A minibinder for an HMA domain-containing protein

The target is an HMA domain-containing protein from Alphaproteobacteria.

Target sequence: MSALFAAPAFAAEQVVRLEVGGLTCPSCSFIVGNSLKSVESVVIEDFAEGEDPSEGLYTVRFDDEVTSTDALIAAVEENGYPAALLEDPVSGEGS

Starting binder sequence: PSKKEIIIIEILIIIIYLLTNGSPKLKEIAIDALEVIETGDLDEVDAESLKYNFVKSVEKELN

Modelled complex:
């Protein structure tokens, strides 16, 4: 069974939205972006406005065989930015 | 020019204005954004997020 438009059906890839705070400076989102990209397999697909001006929403794709959401959060927090996973992953289209 | 280059040019125009006419705090915000641009390794998402946070930082200081 081929997935309609994922490339080959990968149970391994996930797309999540990560809410990151502390984005109070122009360089802050760049630092967070680099922190996320440093994690294996991670690609940032989008950045959007958070509920608060100092927060941002990163749409992040990663291979869950090599990376986890905990790794994403840890990488961002190691650079001093609070991070939290949104309740539903983006791949949950039924929402 | 590419979309990221257009965004960077827009930011640079504002940076020049702030360094010429801005308060000391606004100048600090402009220098911070300039530092990111100077790294030269920005993809399109980096440029979009930089512009968003730059404009927000300026707006916050003006309020």
């Amino acid at each position: 069974m081929s997935a309609l438009f994922a490339a080959p059906a990968f149970a391994a890839e996930q797309v999540v939205r990560l809410e990151v705070g502390g984005l109070t400076c122009p360089s802050c989102s760049f630092i967070v972006g680099n922190s996320l990209k440093s994690v294996e397999s991670v690609v940032i697909e989008d950045f959007a406005e958070g509920e608060d001006p100092s927060e941002g929403l990163y749409t992040v794709r990663f291979d869950d065989e090599v990376t986890s959401t905990d790794a994403l959060i840890a990488a961002v927090e190691e650079n001093g930015y609070p991070a939290a996973l949104l309740e539903d992953p983006v791949s949950g289209e039924g929402s | 020019p590419s979309k990221k280059e257009i965004i960077i040019i827009e930011i640079l125009i504002i940076i020049i204005y702030l360094l010429t006419n801005g308060s000391p705090k606004l100048k600090e915000i402009a220098i911070d954004a300039l530092e990111v641009i100077e790294t030269g390794d920005l993809d399109e998402v980096d440029a979009e997020s930089l512009k968003y946070n730059f404009v927000k930082s300026v707006e916050k200081e003006l309020n």

Every structure and effect described here comes from computational prediction, and none from measurement.

The first mutant changes the binder from S to K at position 49 and from S to N at position 57. Its predicted affinity is severely compromised, and the starting design remains the running best. Both serines lie in helix 3, where S49 hydrogen bonds to target S29 and S57 to the backbone of target T24. The mutant cannot be placed reliably on the target. Lysine may be too long for its site, but the two effects cannot be separated.

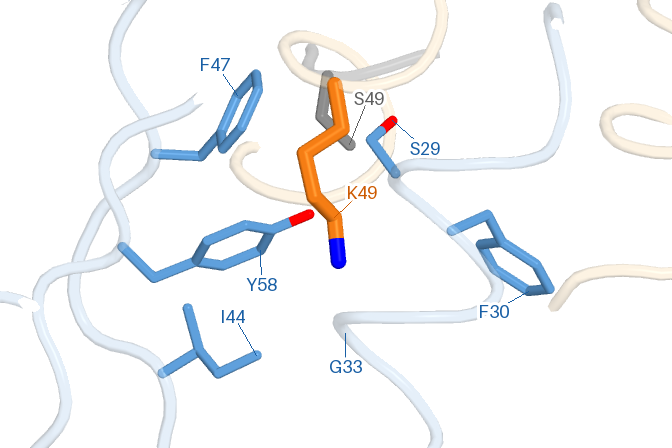
S to K at position 49, with the old side chain gray, the new one orange, and target residues including S29, F30 and F47 blue. The close-ups each come from a single predicted structure, whose polar contacts are dashed; a bond that most other predictions lack is treated as absent in the text.

If the binder undergoes I to K at position 29 and F to N at position 54, its complex is predicted to form far less readily, and neither mutation is kept. Binder I29 and F54 both rest against target P26, while the mutant has no dependable binding geometry. Polar side chains probably make poor partners for the nonpolar proline ring.

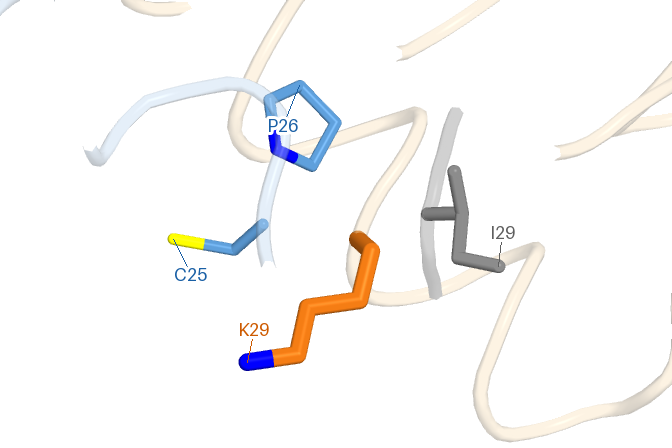
I to K at position 29, overlaid on the earlier design's pose beside target C25 and P26.

With T to R at position 20, D to E at position 32 and L to F at position 50, the modelled complex is likely looser than with the running best, which stands. Binder position 20 makes no lasting contact in either form. Binder E32 keeps a hydrogen bond to target S27 but lacks the one to its backbone, and F50 reaches target S27 and S29. Binder S49 and N53 lose hydrogen bonds to target S29, suggesting a disturbed fit that cannot be assigned to one mutation.

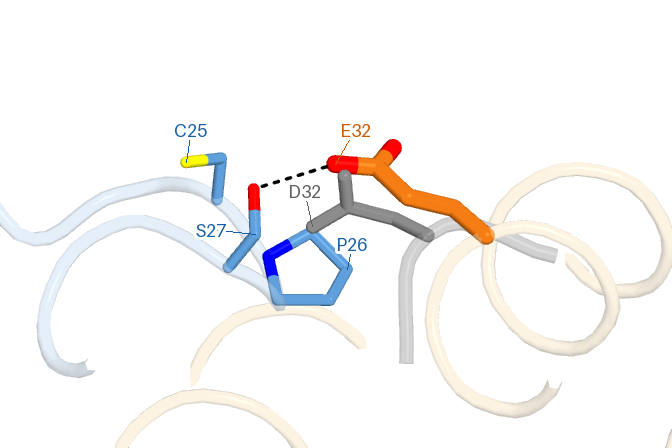
D to E at position 32, beside target C25, P26 and S27.

Predicted affinity improves for D to E at position 32 combined with S to V at position 57, and this mutant becomes the running best. Here binder E32 retains the aspartate's hydrogen bonds to target S27, so glutamate itself is compatible with the site. Binder V57 gives up the bond to target T24 and lies against target C25 and P26. A small nonpolar group plausibly suits this loop, although its contribution is not isolated.

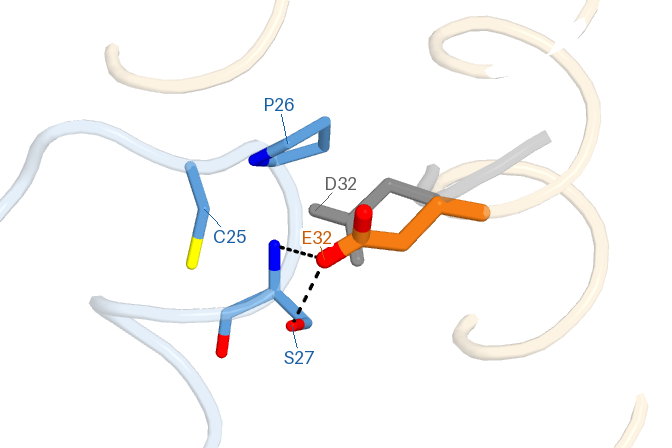
D to E at position 32, with target C25, P26 and S27.

If the binder takes L to Q at position 42 and Y to F at position 52, the complex is expected to form less readily, so both are dropped. Binder Q42 still meets target F30, but offers the ring a more polar partner. Binder F52 stays against target F47 and E49, without the tyrosine's hydrogen bond to the backbone of target P53. Either difference could account for the decline.

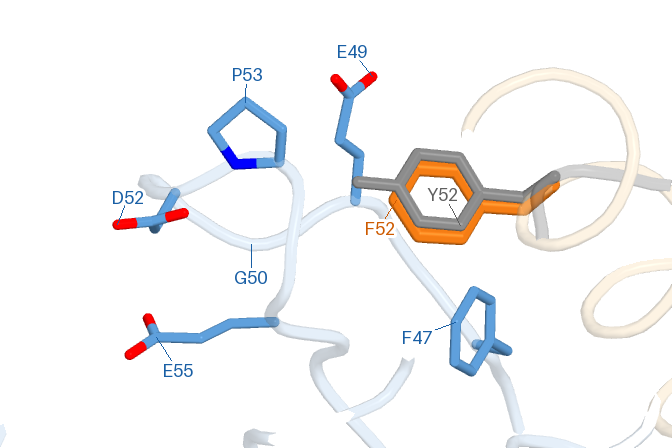
Y to F at position 52, among target F47, E49 and P53.

The complex bearing V to L at position 36 and N to L at position 53 is predicted to be much looser, and the running best is unchanged. Binder L36 adds target P26 to its neighbours. Binder L53 touches target L23, C25, C28 and S29, but loses the asparagine's hydrogen bond to the C25 backbone. The added nonpolar contact may fail to repay that bond, or the larger residue at position 36 may crowd the interface.

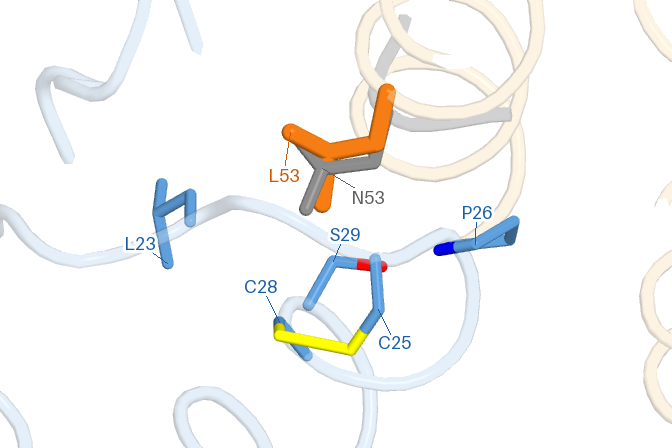
N to L at position 53, near target L23, C25, C28 and S29.

Computed affinity is compromised by V to F at position 45 with E to Y at position 48, and neither is retained. Binder F45 trades contact with target F47 for target E45. Binder Y48 removes a negative charge near target D46 and leans on target F47, while binder V57 loses touch with target P26. Two new rings against the target strand may displace helix 3.

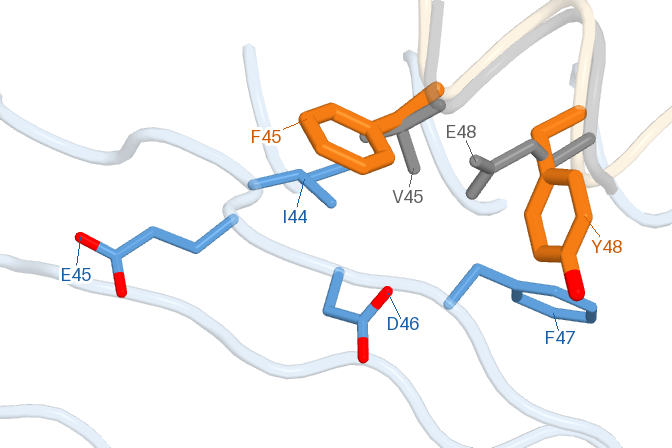
V to F at position 45 and E to Y at position 48, along target I44, E45, D46 and F47.

After I to V at position 29 and G to D at position 40, the complex is predicted to form less readily, and the mutant is set aside. The shorter binder V29 only grazes target P26, which suggests that reach matters here. In the binder's loop, G40 brushes target F30 whereas D40 has no stable partner; losing glycine's flexibility could also carry a cost.

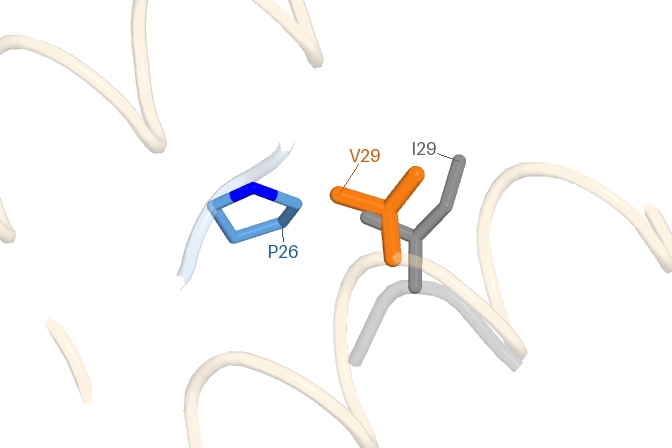
I to V at position 29, opposite target P26.

With I to M at position 29, E to K at position 48 and S to A at position 49, the modelled complex is likely tighter, and all three enter the running best. Binder M29 maintains contact with target P26. Binder K48 turns a like-charge pairing with target D46 into a salt bridge, a plausible but unproven source of the gain. Binder A49 keeps its backbone hydrogen bond to target S29 and its contact with target F47. The serine's side-chain bond is gone, but binder N53 now bonds to target S29 and the backbones of L23 and S29.

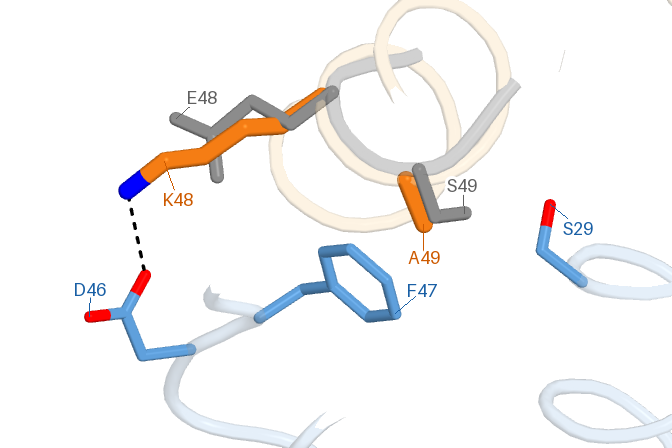
S to A at position 49 and E to K at position 48, with target S29, D46 and F47.

Predicted affinity falls sharply for L to W at position 42 with K to M at position 56, so the running best holds. Binder W42 sits against target F30 as leucine does, and M56 extends a marginal contact with target P53 into packing against P53 and S54. Binder N53, however, loses a hydrogen bond to target S29. The new side chains may be accommodated at the expense of the central fit.

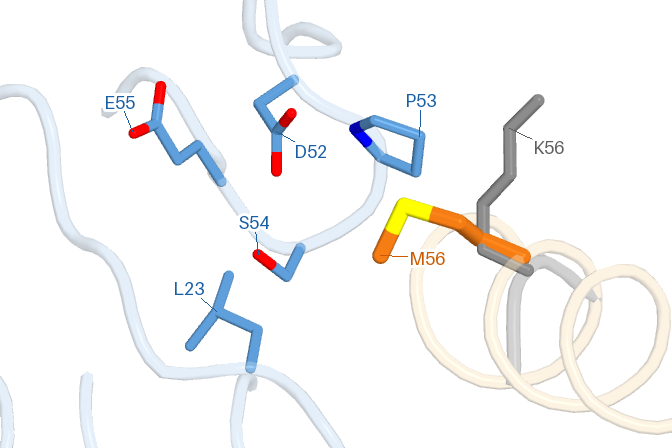
K to M at position 56, near target P53 and S54.

If the binder undergoes L to R at position 34 and D to N at position 43, its complex is expected to form more readily, and both mutations are carried forward. The contacts do not explain this. Binder position 34 has no persistent target partner before or after, and N43 gives up a salt bridge with target K37 for a glancing touch.

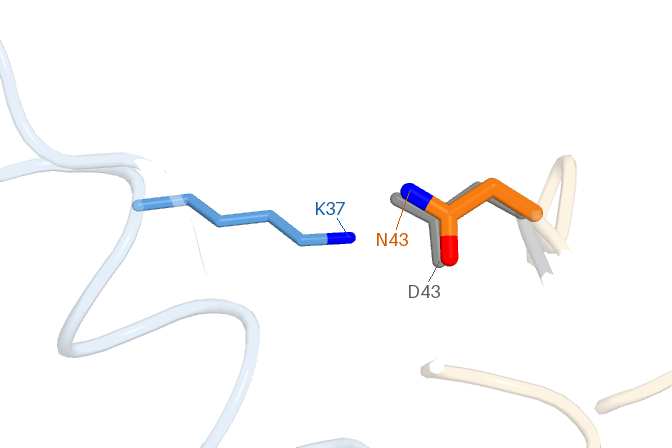
D to N at position 43, beside target K37.

The complex bearing I to R at position 16, D to E at position 46 and K to R at position 56 is predicted to be about as tight as with the running best, which is kept. Binder position 16 makes no sustained contact. Binder E46 and R56 preserve the salt bridges to target K37 and E49 respectively. R56 also reaches target P53 and the G50 backbone, without net benefit in this combination.

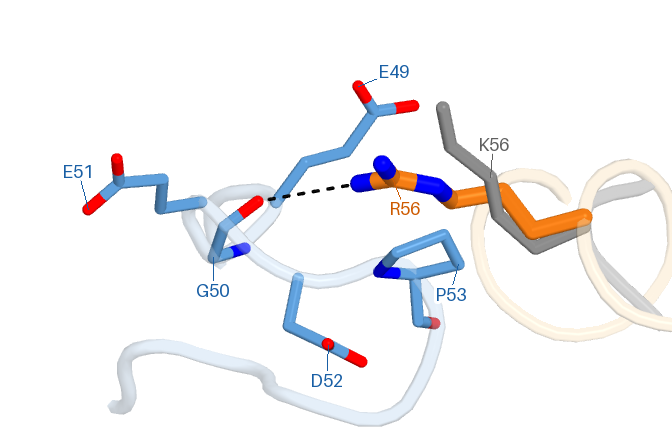
K to R at position 56, with target E49, G50 and P53.

Computed affinity declines for L to F at position 50 with K to Y at position 56, and both are discarded. Binder F50, like the leucine, only skims target P26 and S29. Binder Y56 exchanges the salt bridge with target E49 for contact with target P53 and S54. The lost charge pair may matter more than the hydrogen bonds that binder Y52 gains to the nearby target backbone.

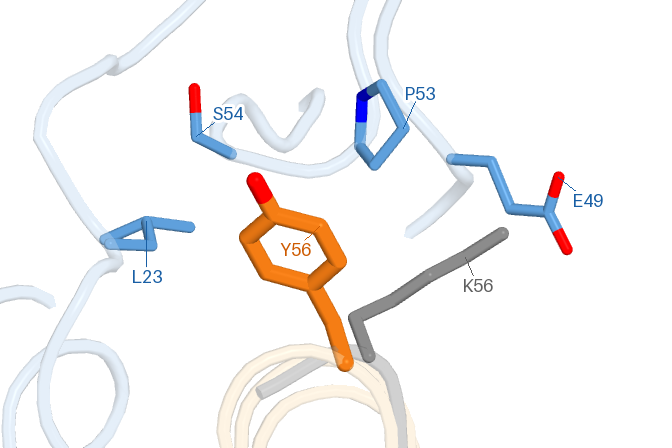
K to Y at position 56, among target E49, P53 and S54.

Given R to I at position 34 and V to I at position 57, the complex is predicted to form far less readily, and the running best stays. Binder I34 has no regular target contact, and I57 meets the same target T24, C25 and P26 as valine. Binder N53 loses a hydrogen bond to target S29. Extra bulk at position 57 could shift the helix, though removing R34 may also contribute.

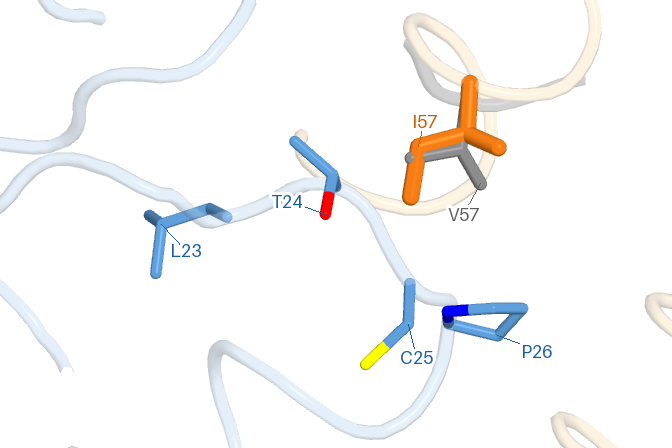
V to I at position 57, against target T24, C25 and P26.

With E to I at position 32 and K to S at position 48, the modelled complex is likely looser, and the mutant is not adopted. Binder I32 still touches target P26 and S27, but its side chain cannot hydrogen bond. Binder S48 loses both the salt bridge to target D46 and a bond to the backbone of target F47. These missing polar links probably explain the result.

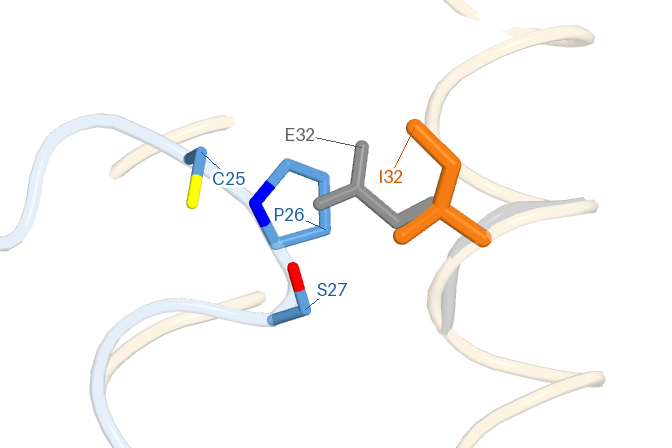
E to I at position 32, beside target C25, P26 and S27.

Predicted affinity is greatly compromised by V to M at position 36 with N to D at position 43, and neither is kept. Binder M36 still contacts target S27 and F30, and D43 restores the salt bridge with target K37. Meanwhile binder N53 loses its bond to the target C25 backbone, and binder V57 parts from target P26. Crowding at position 36 would fit both this mutant and the earlier leucine, though neither isolates it.

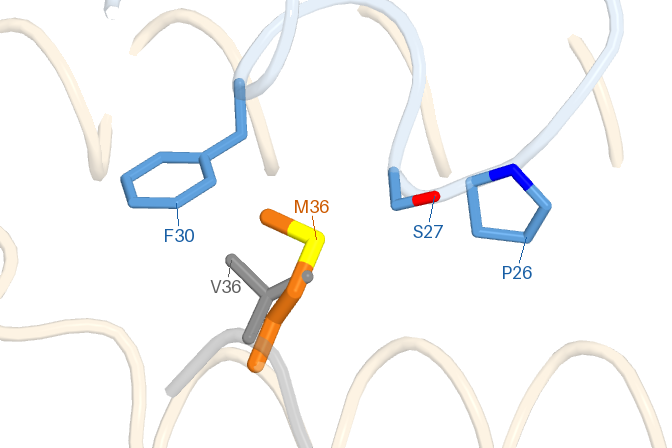
V to M at position 36, with target P26, S27 and F30.

The best design overall carries M29, E32, R34, N43, K48, A49 and V57. It is predicted to bind far better than the start, and its interface is modelled with confidence.

Final binder sequence: PSKKEIIIIEILIIIIYLLTNGSPKLKEMAIEAREVIETGDLNEVDAKALKYNFVKVVEKELN

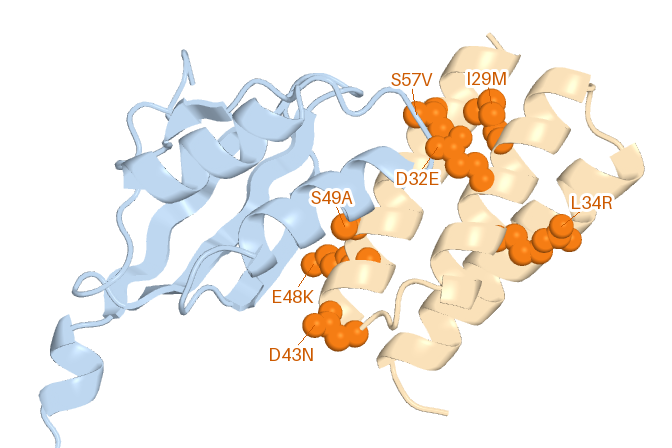
The whole final complex, with the target pale blue, the binder pale orange and the side chains that differ from the start as orange spheres.

The predictions favor a binder that surrounds target P26 with nonpolar side chains, here M29, F54 and V57, and meets target F30 with the modest aliphatic groups of V36 and L42. They also favor hydrogen bonding close by: an acid at binder position 32 for target S27, and asparagine at position 53 for target S29 and the neighbouring backbone. Target F47 is suited by a small residue at binder position 49 and tyrosine at position 52. Complementary charges complete the interface, with binder D46 facing target K37, binder K48 facing target D46, and binder K56 facing target E49. Binder R34 and N43 are favored as a pair, for reasons the contacts leave open.

Because the mutations come in groups, the cautions are inferences. The predictions disfavor polar replacements for the nonpolar residues around target P26, extra bulk at binder positions 36, 42, 45, 49 and 50, going beyond valine in size at position 57, and giving up the polar links at positions 32, 48, 52, 53 and 56, even in exchange for more nonpolar contact.